# Design review of a minibinder against a DUF4221 domain-containing protein

The starting design was a 64-residue minibinder that sat with its fourth strand paired to a strand of the target, a DUF4221 domain-containing protein. All structures and binding outcomes here were computed, and none was measured.

Target sequence: MTRYLYLLLVIAFISCSSEKESETEKTAAFDFTYTIDTVMVDAGEHFFFLNWGLSLSDVSKDRKYLYNLNPQDLLLEVVDLDNLKFKEAIKLEKEGPNGVGGGYISSMQVLDNGNIMLYDFNMIFEITPKGELVEKFDFDAKNLNGYDLGEMNRLSHRGLFTGDGKTYAAPISGNSYPVSSKGLGILDKETKELQFVPLDMFADLDKFQIALEMEGGGTMSTGESFFSQFEENQLYVSNSAFNEVYVYDIELDSLSHHTFNSQLTENARILNFPTNVTTREALFDASGEKNKQIQFGPFISDPAKSLYWRFSSEGKDNSDDTFSNDYYLTFFDREFNMLKEQKIENFRGIPETFIKDGMLYTFLNIDDELAFIRLKPILEE

Starting binder sequence: VHADLDLDLEEPYKVRQKEYYTKTGDNIYKVKLMRVYPNEVFIRITDVANPEDTQDFTIHLPPR

Co-folded model of the target and the binder:
């Protein structure tokens, strides 16, 4: 308990190490209100694939286009975000010179040049926005230089590239379940030179994993999330369990760690539930206890306002036997000083979000039609 | 809560249904297959009477 309060004092002390400013008005002057509206996308005659929300989507850097993959039909759906209307659907190929395989695509990333990375289980495909294959990436150890993965570890295919597509970052993890990581791999795409960056965060997150060994073999589990993003050559890594961020500067080969102190919520999850259970009921009960604790979302970059956004949530059992979530929004400056946190009413945390025209867009399905909730902050000094 | 999860785990990447319902005691749960990989299945379980009580799990299968 005192360590978390002391970390808050360190954050306030960091603000106070800009001594005149933290001791006077700037932190105390920041405040915000917000408005929420809903907008529909004009689909025309098209039916969007929304069965998994927008989990297989991303937006272009200029925010002109949203791309959404229909994995059942291998159909790349394109939304004109400026006009909020369906633009086109592009059929992707499973096989041949433009084949993307297509069995297990789980996420997508639009690069600065408009090319799209499609993340499969064991392969990453770069395509043009018109579906032409540019390159495939197989990060098996035999294809990499630099850091020796050995036979026991692999570079995850569940990472991300810099916007320019030149650097790839992902966990370096063990080959077999239970999968664990001791840090990140940073890969130069052209040279295939792999660098290892130790990061104790993953071991700390593993403590919260809840696992059930099933009859007939296999394991059912639930664990913590981590989140990463690039801002130029800086990699920002955060997680669902702790109010913190790690910042790795690739050019300087420098890792820093920032911790925060919420005045509205706890700053960390705690181990008050069993992590190895023998029944499905015990698994759901333990997971339910964990879900009543604070859960932190990713940092969301808003360069135009010189801010980062971050959502967090807590689940609760209500007196009428219903379950609900409380949601919180925190703004940070670009140096990761916490500026203001506020409970948000009439908002449901939906993970597929982006910033456009000063507003946060988050996915909404209305009667099988694509829509967005838009949250517009109104900043006050 | 007792949950009787009735999944065919032998070849989860060949599961033809993307979601189904199961009952544990008096509670009905919706089980949605979010992603299916050769040795790994991501599922979402929702209490039908209490939809904000939604929990995500990963099923790791032994190698064949």
């Amino acid at each position: 308990m005192t360590r978390y309060l002391y970390l808050l004092l360190v954050i306030a002390f960091i603000s106070c190490s800009s001594e005149k400013e933290s001791e006077t008005e700037k932190t105390a002057a920041f405040d915000f209100t917000y408005t929420i509206d809903t907008v529909m996308v004009d689909a025309g005659e098209h039916f969007f694939f929304l069965n998994w929300g927008l989990s297989l989507s991303d937006v272009s850097k200029d925010r002109k286009y949203l791309y959404n993959l229909n994995p059942q039909d291998l159909l790349l759906e394109v939304v004109d975000l400026d006009n909020l209307k369906f633009k086109e659907a592009i059929k992707l190929e499973k096989e041949g010179p433009n084949g993307v395989g297509g069995g297990y695509i789980s996420s997508m990333q639009v690069l600065d040049n408009g090319n799209i990375m499609l993340y499969d289980f064991n392969m990453i495909f770069e395509i043009t926005p018109k579906g032409e294959l540019v390159e495939k990436f197989d990060f098996d150890a035999k294809n990499l230089n630099g850091y020796d993965l050995g036979e026991m570890n692999r570079l995850s295919h569940r990472g991300l590239f810099t916007g320019d597509g030149k650097t790839y970052a992902a966990p370096i993890s063990g080959n077999s379940y239970p999968v664990s990581s001791k840090g990140l791999g940073i890969l130069d795409k052209e040279t295939k030179e792999l660098q290892f960056v130790p990061l104790d965060m993953f071991a700390d997150l593993d403590k919260f994993q809840i696992a059930l060994e099933m009859e007939g073999g296999g394991t059912m589990s639930t664990g913590e999330s981590f989140f990463s993003q690039f801002e130029e050559n800086q990699l920002y890594v955060s997680n669902s369990a702790f109010n913190e961020v790690y910042v790795y500067d690739i050019e300087l080969d420098s890792l820093s760690h920032h911790t925060f102190n919420s005045q509205l919520t706890e700053n960390a999850r705690i181990l008050n539930f069993p992590t190895n259970v023998t029944t499905r009921e015990a698994l759901f009960d333990a997971s339910g206890e964990k879900n009543k604790q604070i859960q932190f979302g990713p940092f969301i970059s808003d360069p135009a306002k010189s801010l980062y956004w971050r959502f967090s949530s807590e689940g609760k059992d209500n007196s009428d036997d219903t379950f609900s979530n409380d949601y919180y929004l925190t703004f940070f400056d670009r140096e990761f000083n916490m500026l203001k946190e506020q409970k948000i009413e009439n908002f449901r945390g939906i993970p597929e979000t982006f910033i456009k025209d000063g507003m946060l867009y988050t996915f909404l399905n209305i009667d099988d039609e694509l829509a967005f909730i838009r949250l517009k902050p109104i900043l006050e000094e | 809560v007792h949950a009787d999860l009735d999944l065919d785990l032998e070849e989860p990447y060949k599961v033809r249904q993307k979601e189904y319902y199961t009952k544990t005691g008096d509670n009905i749960y919706k089980v949605k297959l979010m992603r299916v990989y050769p040795n790994e299945v991501f599922i979402r379980i929702t209490d039908v009477a209490n939809p904000e009580d939604t929990q995500d799990f990963t099923i790791h299968l032994p190698p064949r």

Binder Thr58 and His60 made the pairing through backbone hydrogen bonds to target Ser221 and Thr219. Beside them, binder Phe57 lay between that strand and a helix, against target Met220, Thr222, Leu283, Phe284 and Ser287. On the binder's second strand, Met34 met target Trp52, while binder Arg35 and Tyr37 gathered around target Ser106. Salt bridges joined binder Asp4, Glu40 and Glu52 to target Arg280, Arg158 and Arg348, respectively.

## 1. Pro12Leu

Pro12Leu left predicted affinity for the target about as it was. In the binder's first helix, neither proline nor leucine held a steady contact with the target, so the added hydrophobic surface apparently had nothing to cover. The starting design was kept.

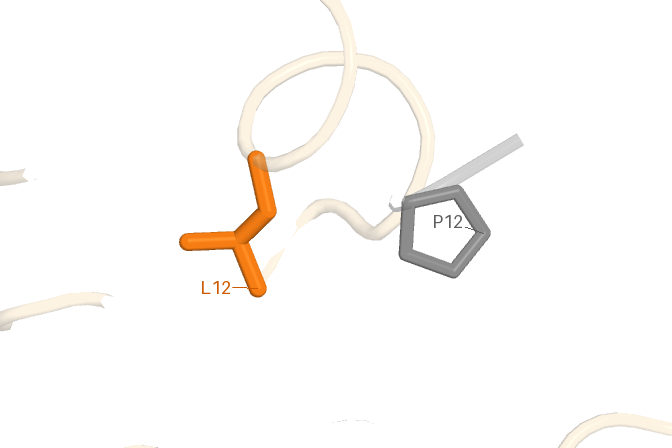
Pro12Leu, with the old binder laid onto the new pose, the old side chain gray and the new one orange; target residues, blue in close-ups, were too distant to draw. Dashes in these pictures mark polar contacts in a single prediction; the text follows the consensus of the predictions, so the two can differ.

## 2. Gln55Glu

When the binder underwent Gln55Glu, its complex was predicted to form about as readily. On the fourth strand, glutamine had touched and hydrogen-bonded to target Ser287. Glutamate bonded to target Thr222 and Asn291 instead, and binder Phe57 lost contact with target Ser287. This looked like an even exchange of polar partners, and it was not retained.

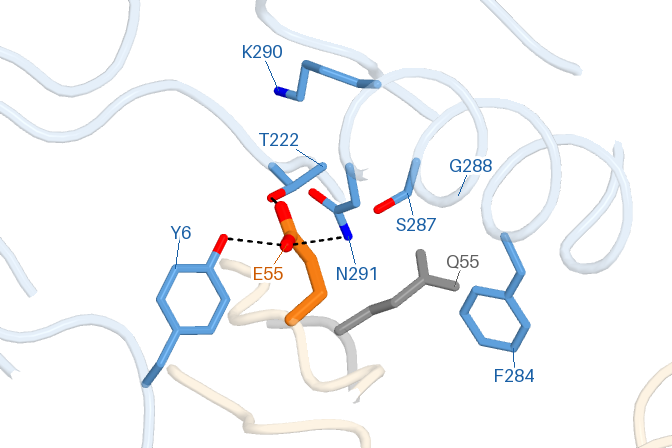
Gln55Glu among target Thr222, Phe284, Ser287 and Asn291.

## 3. Lys18Thr + Gln55Met + Phe57Gln + Pro62Ile

Lys18Thr + Gln55Met + Phe57Gln + Pro62Ile left the design a far weaker predicted binder. The mutant could not be placed reliably, so its contacts were unknown. Previously, binder Lys18 had no steady partner, while Gln55 met target Ser287 and binder Pro62 met target Gly217. Replacing the ring of binder Phe57 with a polar amide in a largely hydrophobic site was a plausible cause, but no mutant isolated it. The starting design stood.

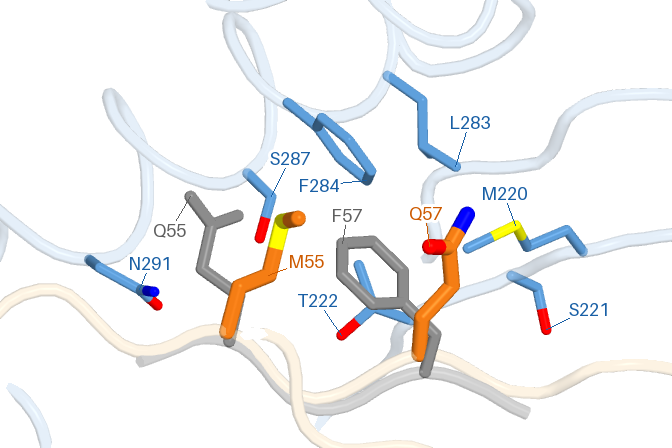
Phe57Gln and Gln55Met, with the mutant laid onto the earlier pose, near target Met220, Leu283, Phe284 and Ser287.

## 4. Asn50Gln

The computed effect of Asn50Gln was roughly neutral for binding. From a binder loop, both amides hydrogen-bonded to the backbone of target Asp321 and Phe323 and rested against target Thr322 and Phe323. The extra methylene reached nothing new, and asparagine stayed.

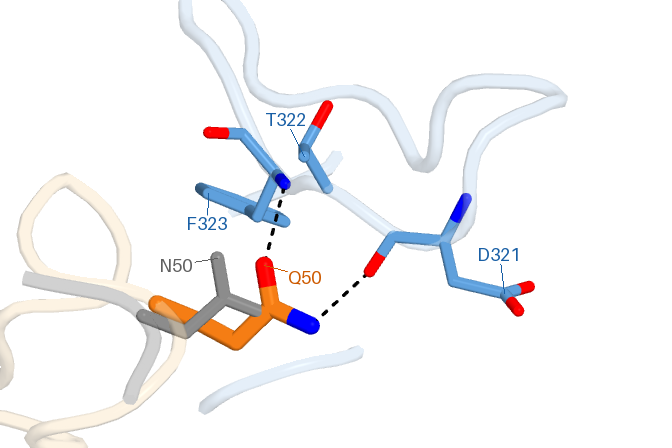
Asn50Gln beside target Asp321, Thr322 and Phe323.

## 5. Arg35Met

With Arg35Met in place, predicted binding rose sharply. On the second strand, arginine had hydrogen-bonded to target Ser55 and the backbone of target Ser106, whereas methionine lay against target Tyr104. The pose shifted: binder Ala3 reached target Glu281, binder Leu7 reached target Met220 and Arg280, and binder Tyr37 left target Ser106 and Arg158.

Methionine's flexible, nonpolar chain suited an aromatic neighbor, but the gain may have come more from releasing the old hydrogen bonds and letting the whole binder resettle. This mutant became the best design so far.

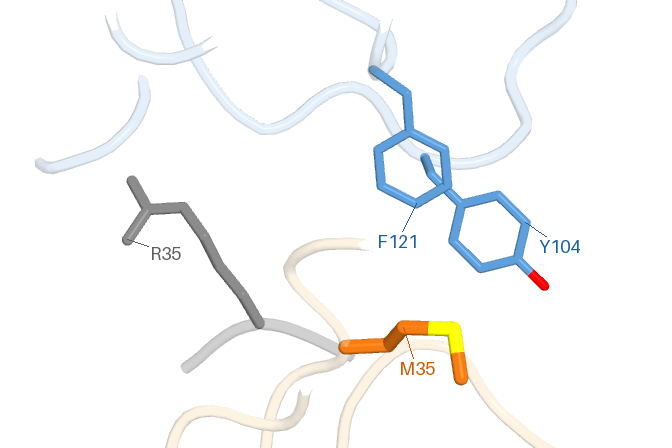
Arg35Met near target Tyr104 and Phe121, with the old binder laid onto the new pose.

## 6. Ala3Met + Arg16Gly + Asn50Leu + Thr54Gly

The sequence containing Ala3Met + Arg16Gly + Asn50Leu + Thr54Gly was predicted to bind far more loosely than the best design so far. Binder Arg16, in a loop, had leaned on target Tyr104 and bonded to the backbone of target Ile105; in the shifted pose, glycine made a backbone hydrogen bond to target Trp52. Binder position 50 lost target Thr322 and Phe323, position 54 lost its backbone bond to target Asn291, and position 3 traded target Glu281 for Met220.

Several polar anchors disappeared together, and the glycines may have loosened the chain, so no single replacement could be blamed. None was kept.

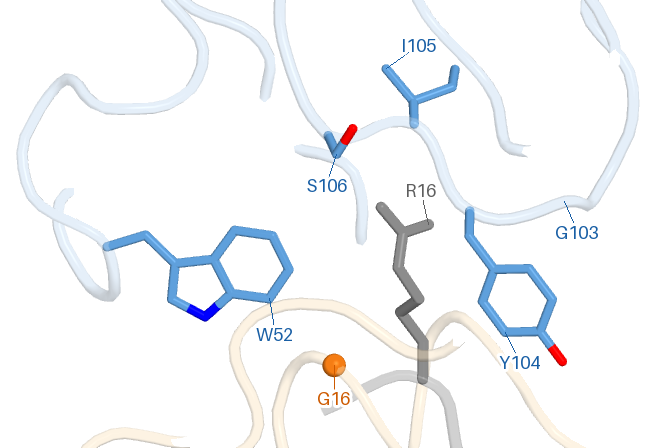
Arg16Gly with target Trp52, Tyr104 and Ile105.

## 7. Tyr37Gly

Tyr37Gly left modelled affinity essentially unchanged. The second-strand tyrosine had contacted target Phe121, Arg154 and His157, while glycine only grazed the surface. Binder Val36 gained a backbone hydrogen bond to target Arg158, and binder Pro38 and Arg44 reached target Tyr104 and Trp52, respectively. These gains may have offset the missing ring and the contacts lost by binder Ala3 and Leu7. The best design so far was unchanged.

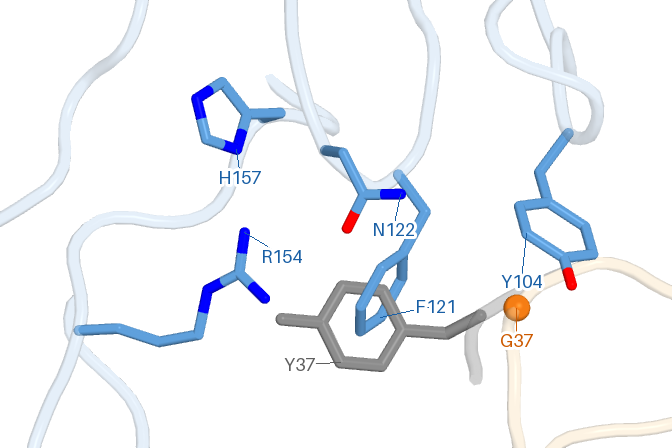
Tyr37Gly near target Tyr104, Phe121, Arg154 and His157.

## 8. Ile43Met

After Ile43Met, the complex was expected to form about as readily as before. The third-strand isoleucine had no steady partner, and the longer methionine reached target Met220. That residue was already contacted by the binder, which may explain why the addition counted for little. Isoleucine stayed.

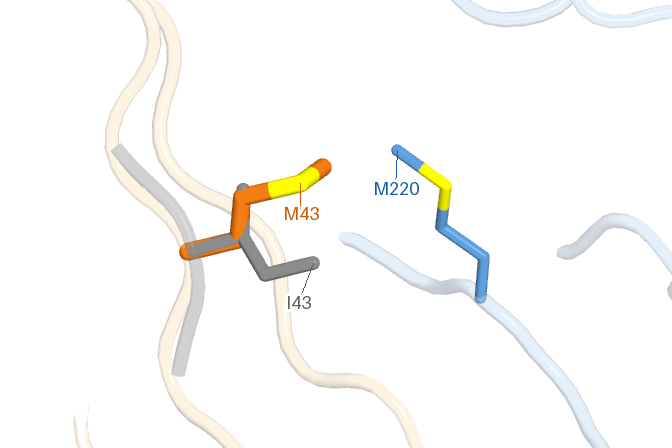
Ile43Met beside target Met220.

## 9. Lys32Thr

Lys32Thr left the design an about equally good binder in the prediction. The second-strand lysine had bonded to the backbone of target Asn51 and lain along target Trp52; the shorter threonine held neither. Binder Phe42 also left that tryptophan, while binder Glu52 gained a hydrogen bond to target Tyr327. The lysine's contacts seemed dispensable, though the replacement was not adopted.

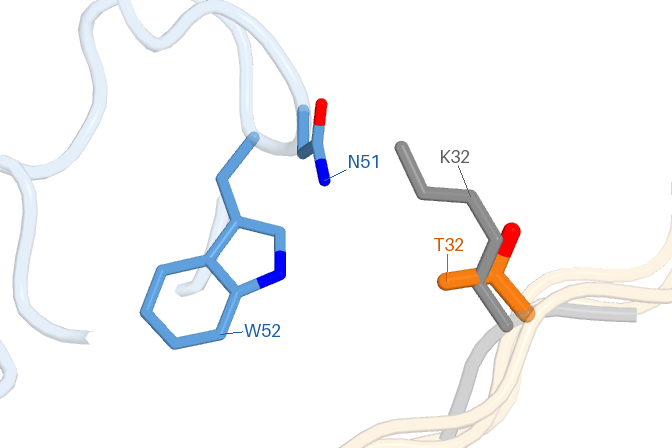
Lys32Thr beside target Asn51 and Trp52.

## 10. Leu7Tyr + Phe42Ile + Gln55Asn + Thr58Tyr

The predicted effect of Leu7Tyr + Phe42Ile + Gln55Asn + Thr58Tyr was unfavorable for binding. Binder position 7 lost target Met220 and Arg280, and position 42 lost target Trp52. Binder Asn55 bonded to target Asn291 instead of the Phe284 backbone, while binder Tyr58 kept the strand pairing, a main-chain interaction.

The pose shifted, bringing binder Thr24 and Tyr29 onto the target helix in place of binder Val1 and Ala3. Lost hydrophobic contact may have mattered, but the replacements were not separated, and all were dropped.

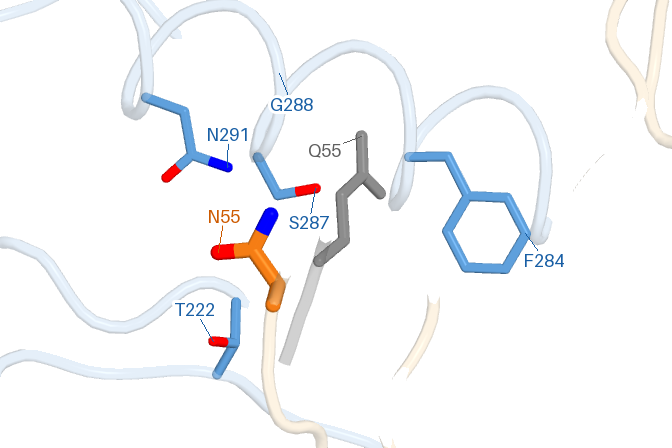
Gln55Asn among target Thr222, Phe284, Ser287 and Asn291.

## 11. Pro12Leu + Met35Arg + Tyr37Gly + Asp47Arg

With Pro12Leu + Met35Arg + Tyr37Gly + Asp47Arg in place, computed binding rose. On the binder's third strand, Asp47 had no steady partner, whereas arginine formed a salt bridge with target Asp321 and a hydrogen bond to its backbone. Binder Leu12 and Gly37, each about neutral alone, only brushed the target. Binder Leu5, Leu7 and Leu9 gained target Phe284, Met214 and Gly216, respectively.

The restored binder Arg35 lay against target Tyr104 and Phe121 rather than its original serine partners, suggesting that placement mattered more there than methionine itself. The new charge pair was a plausible contributor, though untested alone. All four replacements were carried forward in the best design so far.

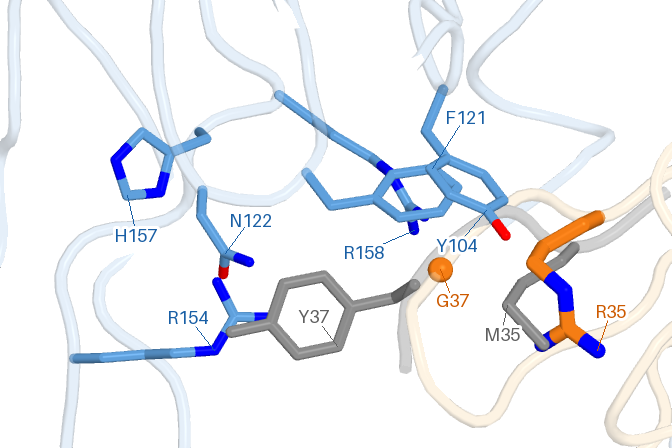
Tyr37Gly and Met35Arg near target Tyr104, Phe121 and Arg158.

## 12. Arg16Lys

The sequence containing Arg16Lys was modelled as binding far more loosely. The loop arginine had bonded to the backbone of target Gly103 and rested on target Tyr104. Lysine held no steady contact, the pose shifted, and binder Leu7 and Leu9 lost target Met214 and Gly216. Since the charge was preserved, the site probably depended on arginine's flat guanidinium group, which can lie against a ring while donating hydrogen bonds. Arginine was kept.

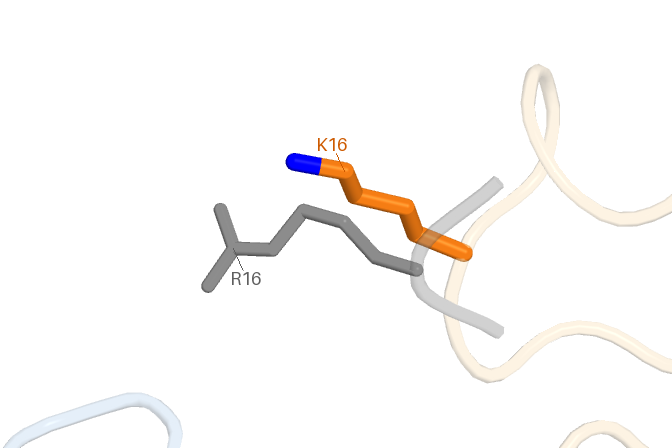
Arg16Lys, with the old binder laid onto the new pose and no target residue near enough to draw.

## 13. Ala3Ile + Gln17Met + Arg35Val + Gln55Tyr

Ala3Ile + Gln17Met + Arg35Val + Gln55Tyr left predicted affinity about level. On the binder's first strand, Met17 exchanged a hydrogen bond to target Gln72 for close contact with target Phe49, Trp52, Pro71 and Gln72. Binder Ile3 settled on target Phe284, binder Val35 kept target Tyr104 but lost Phe121, and binder Tyr55 stayed on the target helix without glutamine's hydrogen bond. Gains and losses may have cancelled, and none of the replacements was retained.

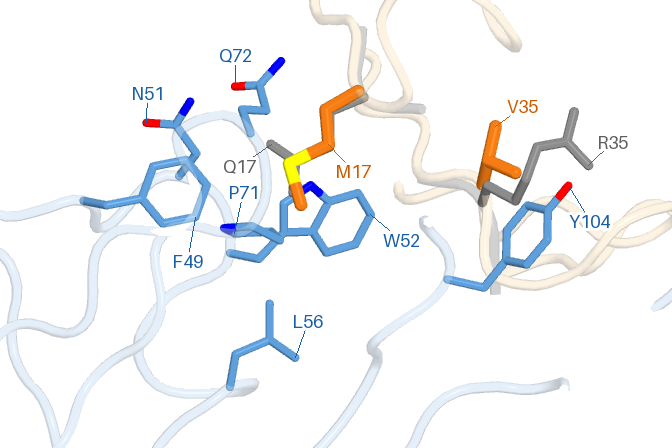
Gln17Met and Arg35Val with target Phe49, Trp52, Pro71, Gln72 and Tyr104.

## The best design and what the target favored

Mutant 11 was the best overall, with a confidently modelled interface and far better predicted binding than the start. Its net change was Pro12Leu + Tyr37Gly + Asp47Arg.

Final binder sequence: VHADLDLDLEELYKVRQKEYYTKTGDNIYKVKLMRVGPNEVFIRITRVANPEDTQDFTIHLPPR

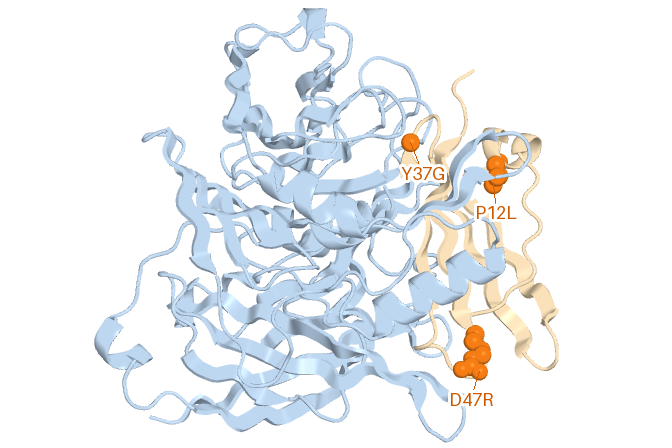
The whole final complex, with the target pale blue, the binder pale orange and side chains differing from the start as orange spheres.

The predictions favored a binder strand paired with target Thr219 and Ser221, with hydrophobic binder Phe57 and Ile59 around target Met220. They favored arginine at binder position 16, beside target Tyr104, and a pose that set position 35 against the same ring, where methionine, arginine and valine were all accommodated. The best design also offered arginine at 47, an amide at 50 and glutamate at 52 to the target stretch from Asp321 to Tyr327.

Binder positions 12, 32, 37, 43 and 55 tolerated the single replacements tried, and extra hydrophobic contact did not reliably help. The clearest thing to avoid was replacing binder Arg16, even with lysine. With less certainty, because they came in groups, the predictions also disfavored a polar residue at binder position 57, leucine at 50, and losing the contacts of binder Leu7 and Phe42.